Biochemist: How does a small protein grip an exposed strand lined with acidic side chains, which are well satisfied by water? That is the problem at this site on muconolactone delta-isomerase from Streptomyces, and our starting point is a 69-residue minibinder.

Target: MLSDPDESVSGMETAPTPDSGGEEHAVIAHFRLAGEGLGDADQRKLVYEAQRAMAAVTEEANVGEVDGNEFGGGKAVVYAYGPDADALFKVIEPILRGLPFRPAHVVLRRGDDASRVDL

Starting binder: QSSSELIKNAKEIMKRALKEKKKAILTIIDKDDKEYTFTTKSMDRFEERFPSIEKLKDQLVFYEIEFLQ

Predicted starting complex, target first:
């Protein structure tokens, strides 16, 4: 049965409808690989496997999606997106911390705000 | 041709692939034979990230775009 929309009208409604399409949050994970290139095949495999695991848990929790990576200059970067970077990071953090590449950090981007978490 | 034309062409091909909703890998090789790869399935995310890639324009000697399913 559909829940009753008990309309208690607030006279202080200043927030418009959510603009999820315009201010997408992101969790951007940065890893230092050995060497100066794209990483060797084993390093790239570990990153790809982590991305697949992250995508699975992100989809299961309905907190966003994993989309995009970069390799080069001895670095790997993985991108995840959703409406709430904190909720997204909480879900994927164990997988990111499980990767062996260091130094590593994560940028949580929330519209105009960004914060950094070292792994 | 020139590095600027190469990066402009790579951008246009990536945008076309993303408009068709295809996932693509962009590979860029600079004058020192260092490789960089970038992938996304979203036009908005591509446009957000491409300015950082575009800074390689004076070093770029080759690109390749591989379409994924």
């Amino acid at each position: 049965m559909l829940s009753d929309p008990d309309e208690s009208v607030s006279g202080m409604e200043t927030a418009p409808t959510p603009d999820s399409g315009g201010e997408e949050h992101a969790v951007i994970a940065h890893f230092r690989l050995a060497g100066e290139g794209l990483g060797d095949a084993d390093q790239r495999k570990l990153v790809y496997e982590a991305q697949r695991a992250m995508a699975a848990v992100t989809e299961e929790a309905n907190v966003g999606e994993v989309d995009g990576n970069e390799f080069g200059g001895g670095k790997a970067v993985v991108y995840a997106y959703g409406p709430d970077a904190d909720a997204l990071f909480k879900v994927i953090e164990p997988i990111l911390r499980g990767l062996p590449f260091r130094p590593a950090h994560v940028v949580l981007r929330r519209g105009d705000d960004a914060s950094r978490v070292d792994l | 041709q020139s590095s600027s034309e190469l990066i402009k062409n790579a951008k246009e091909i990536m945008k076309r692939a993303l408009k068709e909703k295809k996932k693509a890998i962009l590979t860029i090789i600079d004058k020192d034979d260092k490789e960089y790869t970038f992938t996304t399935k979203s036009m908005d995310r591509f446009e957000e990230r491409f300015p950082s890639i575009e800074k390689l324009k004076d070093q770029l000697v080759f690109y390749e775009i591989e379409f994924l399913q």

Structural biologist: Every structure and outcome here is computed, not measured. The binder's second strand pairs with the target's backbone at N69 and F71, while its K41, R45 and R49 form salt bridges with the target's acids.

Biochemist: Does M43A bring about stronger binding than the starting design has?

Structural biologist: Yes, stronger binding is predicted. Neither side chain at this position in the binder's second helix keeps a contact with the target. Binder R49 gains a hydrogen bond to the target's N69 backbone, so the benefit may be indirect. This becomes the working design.

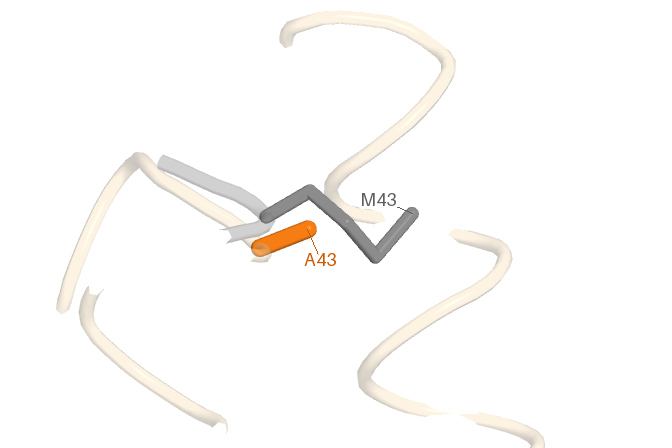
M43A, with no target residue close enough to draw; close-ups show old side chains in gray, new ones in orange and target residues in blue. Here and below, any dashes link polar atoms that lie close in one sampled model; the description keeps to bonds found in a majority of the models.

Biochemist: I'm thinking about R45Y. Worth it?

Structural biologist: Probably not; binding is predicted to fall sharply. From the second helix, R45 forms salt bridges with the target's E24, E65 and D67 and lies against its Y81. With tyrosine, no reliable bound arrangement emerges, plausibly because a neutral ring cannot compensate those clustered charges. Arginine stays.

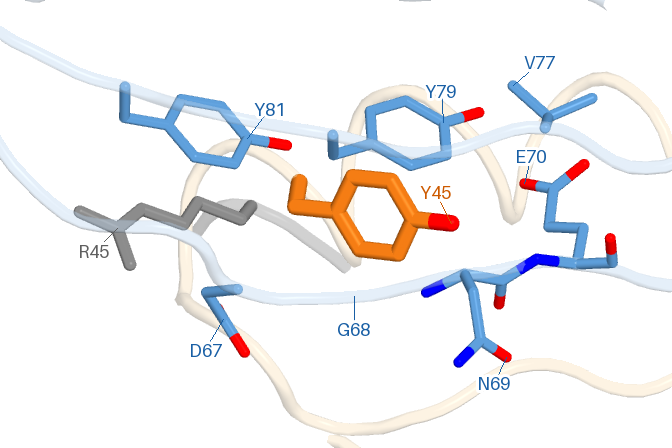
R45Y laid onto the earlier design's pose, with target D67, E70, Y79 and Y81.

Biochemist: How would binding shift if the binder took on T37W?

Structural biologist: It would probably strengthen. Threonine, on the pairing strand, touches the target's L38 and shares a backbone hydrogen bond with its F71. Tryptophan keeps both and also packs against the target's R44 and F71, presumably burying more surface. We carry it forward.

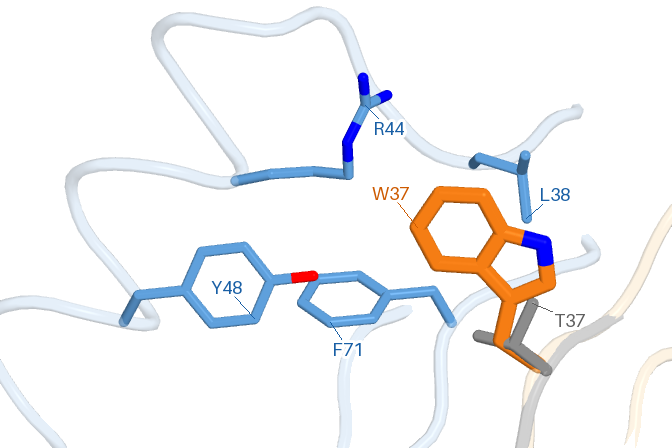
T37W with target L38, R44, Y48 and F71.

Biochemist: True or false: T39E would cost the binder some binding.

Structural biologist: False; it is predicted to gain. This strand position keeps its backbone pairing with the target's N69, trading threonine's additional hydrogen bond for packing against that residue. The longer side chain may fit better, though the contacts hardly settle it. E39 joins the working design.

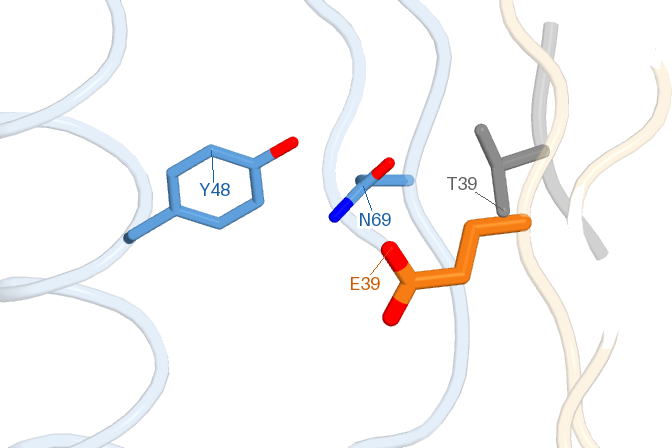
T39E with target Y48 and N69.

Biochemist: Should E39W be avoided?

Structural biologist: Yes, predicted binding drops steeply. Backbone pairing survives, but tryptophan rests on the target's G68 instead of N69. New polar contacts from binder K34 and R49 don't rescue it. The site may prefer a flexible, polar side chain, so glutamate stays.

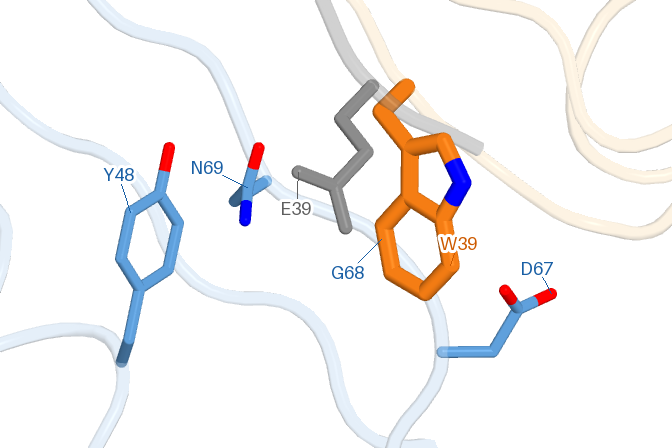
E39W with target Y48, D67, G68 and N69.

Biochemist: Do D33G and T40S together bring about stronger binding than the working design has?

Structural biologist: Yes, in the prediction, and both are kept. Position 33 makes no lasting target contact either way. At the strand's end, serine gives up threonine's hydrogen bond to the target's D67 and only grazes D67 and G68. However, binder K41 gains a hydrogen bond to the target's V66 backbone, and R49 engages D67 by backbone hydrogen bond and salt bridge. Neither replacement can take the credit alone.

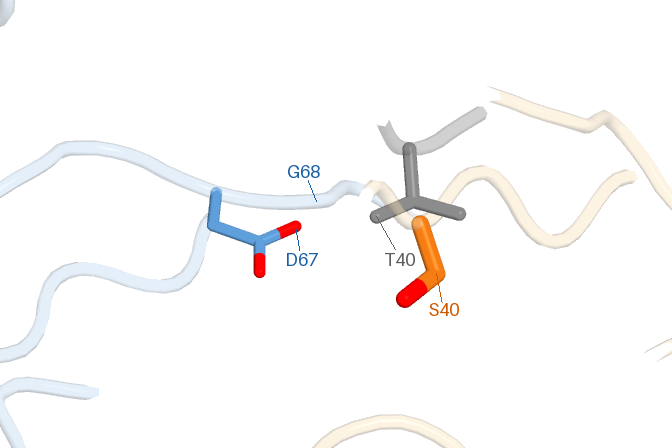
T40S with target D67 and G68.

Biochemist: What about F38M, R45L and E47Y together? Worth it?

Structural biologist: Probably not; a large loss is predicted. Methionine still lies against the target's E70, and Y47 holds no steady contact. Leucine loses arginine's salt bridges, and the binder shifts, pulling W37 off the target's F71. I suspect the missing charge, but the replacements are confounded. None is kept.

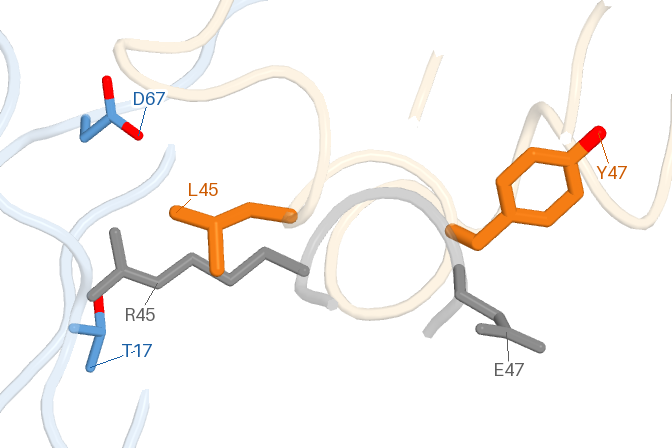
R45L and E47Y, with the old binder laid onto the new pose, near target T17 and D67.

Biochemist: How would binding shift with D44Q?

Structural biologist: It would likely weaken. Neither side chain at this helix position settles against the target. Binder K41 gains packing on the target's E65 while R49 loses it on Y81, which offers no clear explanation. Aspartate remains.

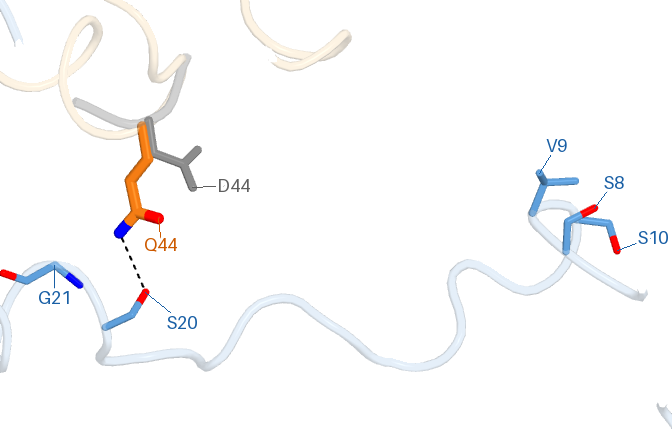
D44Q with target S8, V9, S10, S20 and G21.

Biochemist: True or false: S40I would cost the binder some binding.

Structural biologist: True, a great deal is predicted to be lost. Isoleucine only brushes the target's D67, but the binder moves. Its K41 releases the target's V66 backbone, and its R49 leaves D67 for N69 and E70. A larger, nonpolar side chain may upset the close approach here, so serine stays.

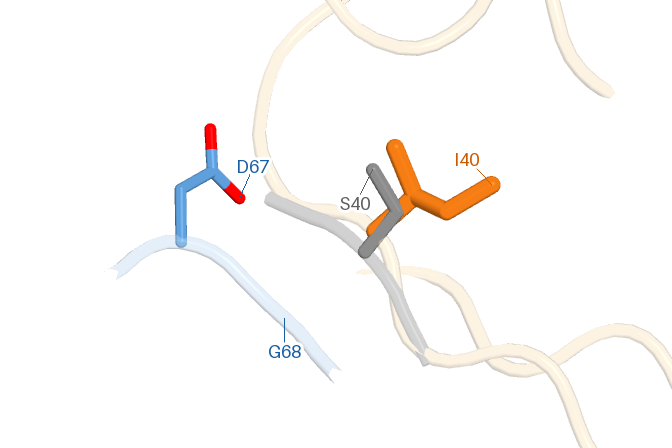
S40I with target D67 and G68.

Biochemist: Should R45T be avoided?

Structural biologist: Yes, modelled binding drops heavily. Threonine hydrogen-bonds to the target's D67 and still touches Y81, but arginine's salt bridges vanish. The binder shifts, and its R49 loses the D67 salt bridge too. Polarity apparently cannot substitute for charge and reach. We keep arginine.

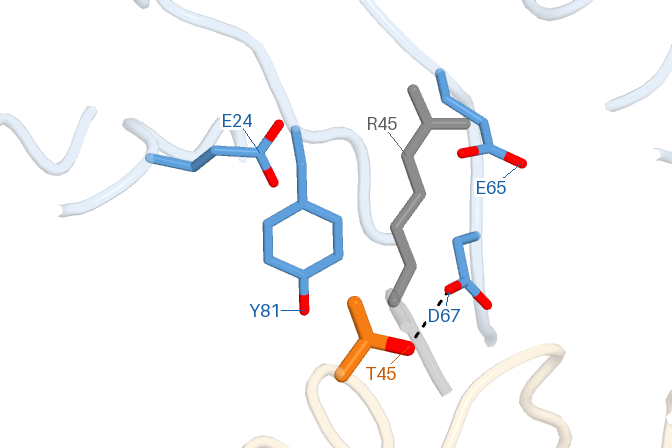
R45T with target E24, E65, D67 and Y81.

Biochemist: Do F38Y, D44H and R45V together bring about stronger binding?

Structural biologist: No, predicted binding weakens greatly. Y38 packs against the target's E70 as phenylalanine does, and H44 just grazes the target's E24. Valine touches Y81 but forms no salt bridges. That fits the other losses at position 45, without isolating the cause. The working design stands.

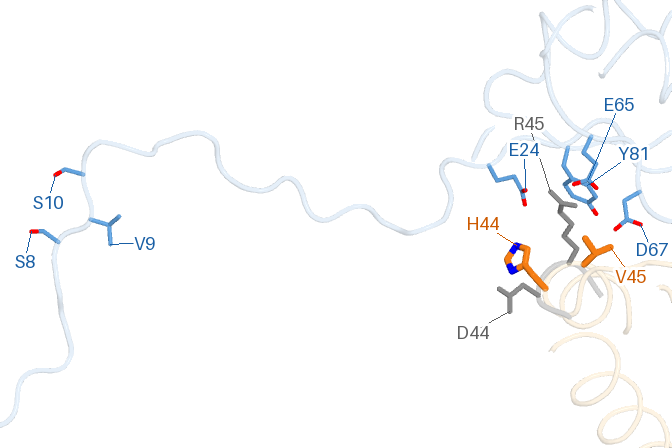
R45V and D44H with target residues including E24, E65, D67 and Y81.

Biochemist: I'm thinking about F38M on its own. Worth it?

Structural biologist: Probably not; binding is predicted to fall. Both side chains pack against the target's E70, so the contacts don't explain it. A flat, rigid ring may support the pairing strand better than flexible methionine. Phenylalanine stays.

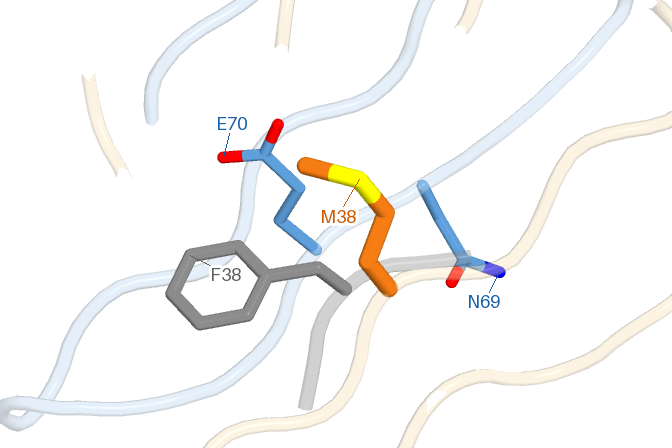
F38M with target N69 and E70.

Biochemist: How would binding shift with Y36F, E39N and E48T?

Structural biologist: It would likely weaken a lot. F36 still covers the target's G72, and N39 adds hydrogen bonding to N69. But T48, in the second helix, loses glutamate's salt bridge to the target's R109, and binder R49 swings from D67 toward E70. The blame can't be divided, and all are dropped.

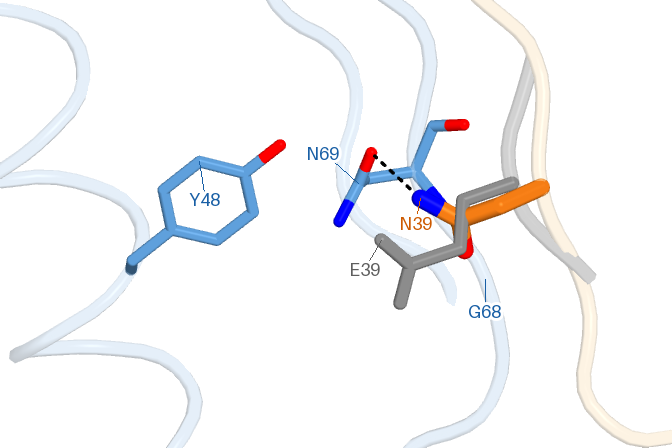
E39N with target Y48, G68 and N69.

Biochemist: True or false: A24M, E64K and F67E would cost the binder some binding.

Structural biologist: False; a gain is predicted, and all are carried forward. They lie on the binder's first and third strands, with no steady target contact before or after. Binder E39 gains a hydrogen bond to the target's Y48, and K41 packs against E65. The effect looks indirect, and no single replacement can be credited.

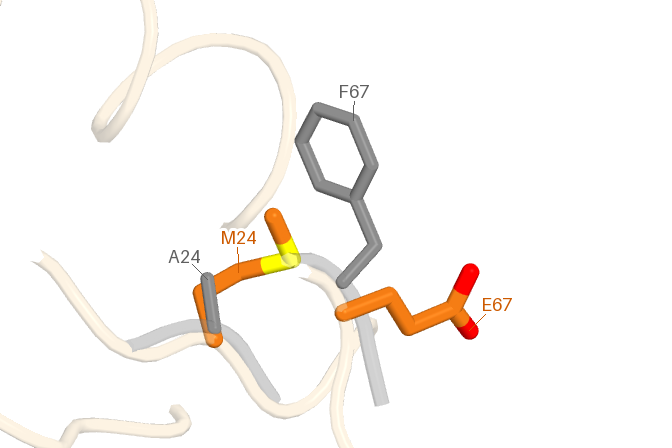
A24M and F67E, with no target residue close enough to draw.

Biochemist: Should E39Y be avoided?

Structural biologist: Yes, binding is expected to drop. Tyrosine keeps the backbone pairing and packs against the target's G68 and N69, but loses glutamate's side-chain hydrogen bonds to Y48 and N69. Binder R49 also leaves Y81. Extra packing seems a poor exchange, so glutamate stays.

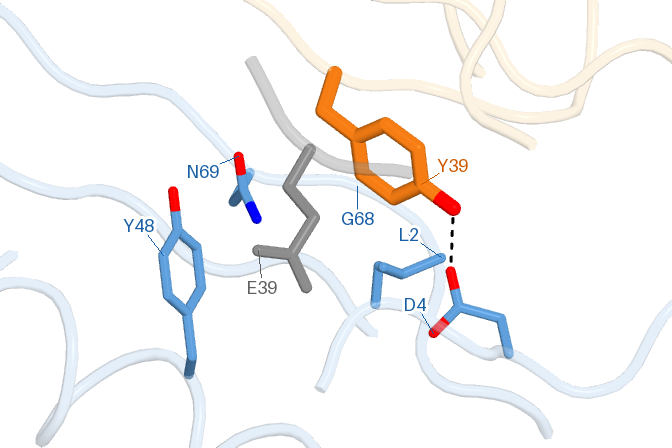
E39Y with target residues including Y48, G68 and N69.

Biochemist: Does E35G bring about stronger binding?

Structural biologist: No, computed binding weakens markedly. Glutamate, early in the pairing strand, packs against the target's L38, whereas glycine only skims L38, F71 and G72. Glycine may also loosen the strand by giving its backbone more freedom. It isn't kept.

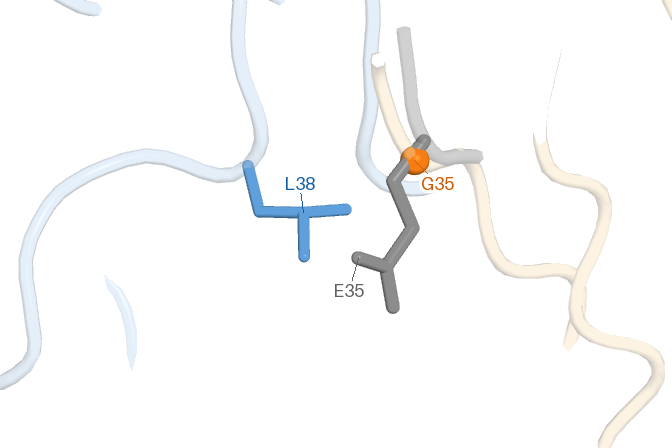
E35G with target L38.

Biochemist: And Y36L? Worth it?

Structural biologist: Probably not; binding is predicted to fall a long way. Both residues sit against the target's G72, so the contacts leave this unexplained. Glycine exposes flat backbone, which a ring may cover better than branched leucine. Tyrosine remains.

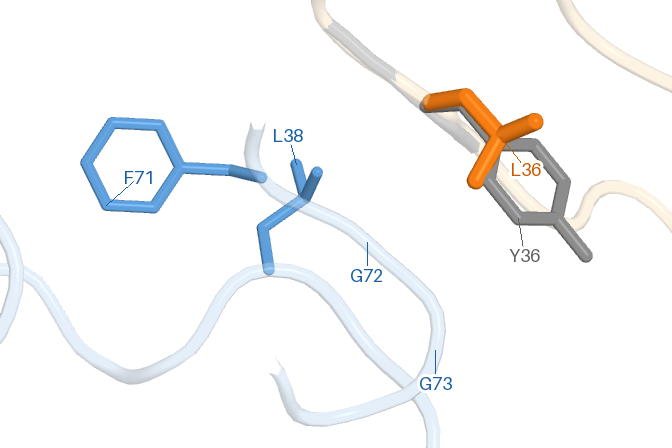
Y36L with target L38, F71, G72 and G73.

Biochemist: How would binding shift with E39L?

Structural biologist: It would likely weaken severely. Leucine keeps the pairing and packing with the target's N69, but its side chain cannot hydrogen-bond to Y48 or N69. The binder shifts, and its R49 lets go of Y81. Leucine fares worse than bulkier tyrosine, so size alone seems not to be the trouble. Glutamate stays.

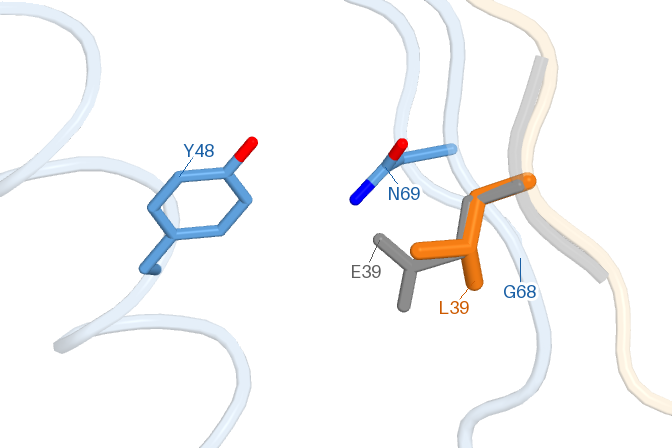
E39L with target Y48, G68 and N69.

Biochemist: True or false: Q59K and L60V would cost the binder some binding.

Structural biologist: False; predicted binding is about the same. Both sit in a binder loop without steady target contact, old or new. Binder R49 loses its packing on Y81, to little apparent effect. The working design is unchanged.

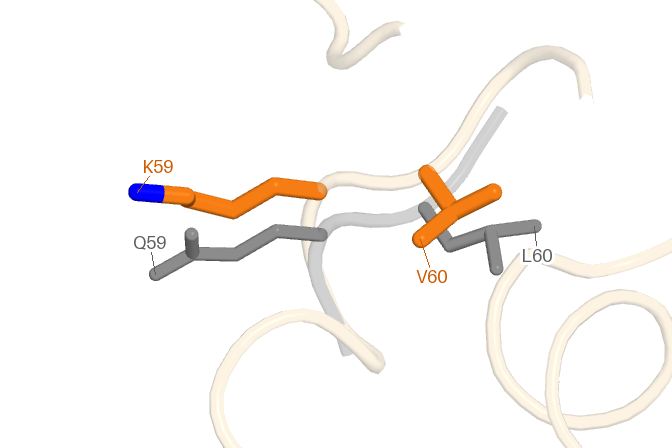
Q59K and L60V, with no target residue close enough to draw.

Biochemist: Which candidate comes out best overall?

Structural biologist: The one carrying A24M, D33G, T37W, T39E, T40S, M43A, E64K and F67E. It is predicted to bind far better than the start, with a confidently modelled interface.

Final binder: QSSSELIKNAKEIMKRALKEKKKMILTIIDKDGKEYWFESKSADRFEERFPSIEKLKDQLVFYKIEELQ

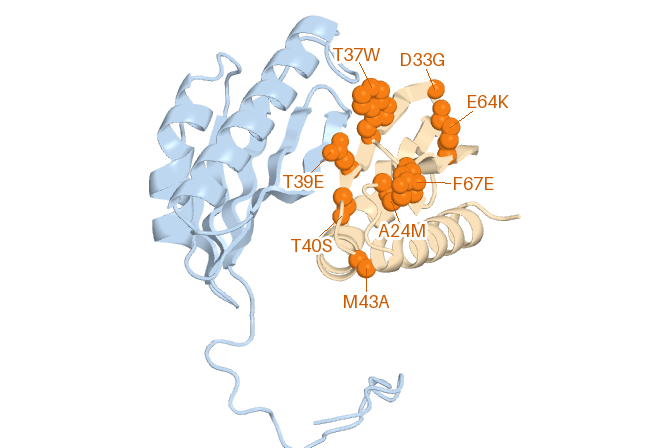
The final complex, with the target pale blue, the binder pale orange and side chains that differ from the start as orange spheres.

Biochemist: So what does this target want from a binder?

Structural biologist: The predictions favor a strand paired with the target's N69 and F71. On that strand, they favor E35 against the target's L38, aromatic rings at 36 and 38 over G72 and E70, and a broad W37 reaching L38, R44 and F71. Position 39 does best with glutamate, which hydrogen-bonds to the target's Y48 and N69, and position 40 suits a small, polar residue.

Beyond the strand, they favor complementary charge. Binder R45 meets the target's E24, E65 and D67, flanked by K41 and R49, while binder E48 pairs with the target's R109. They argue against neutral side chains at 45, glycine at 35, aliphatic replacements for the rings at 36 and 38, hydrophobic or aromatic residues at 39, and isoleucine at 40.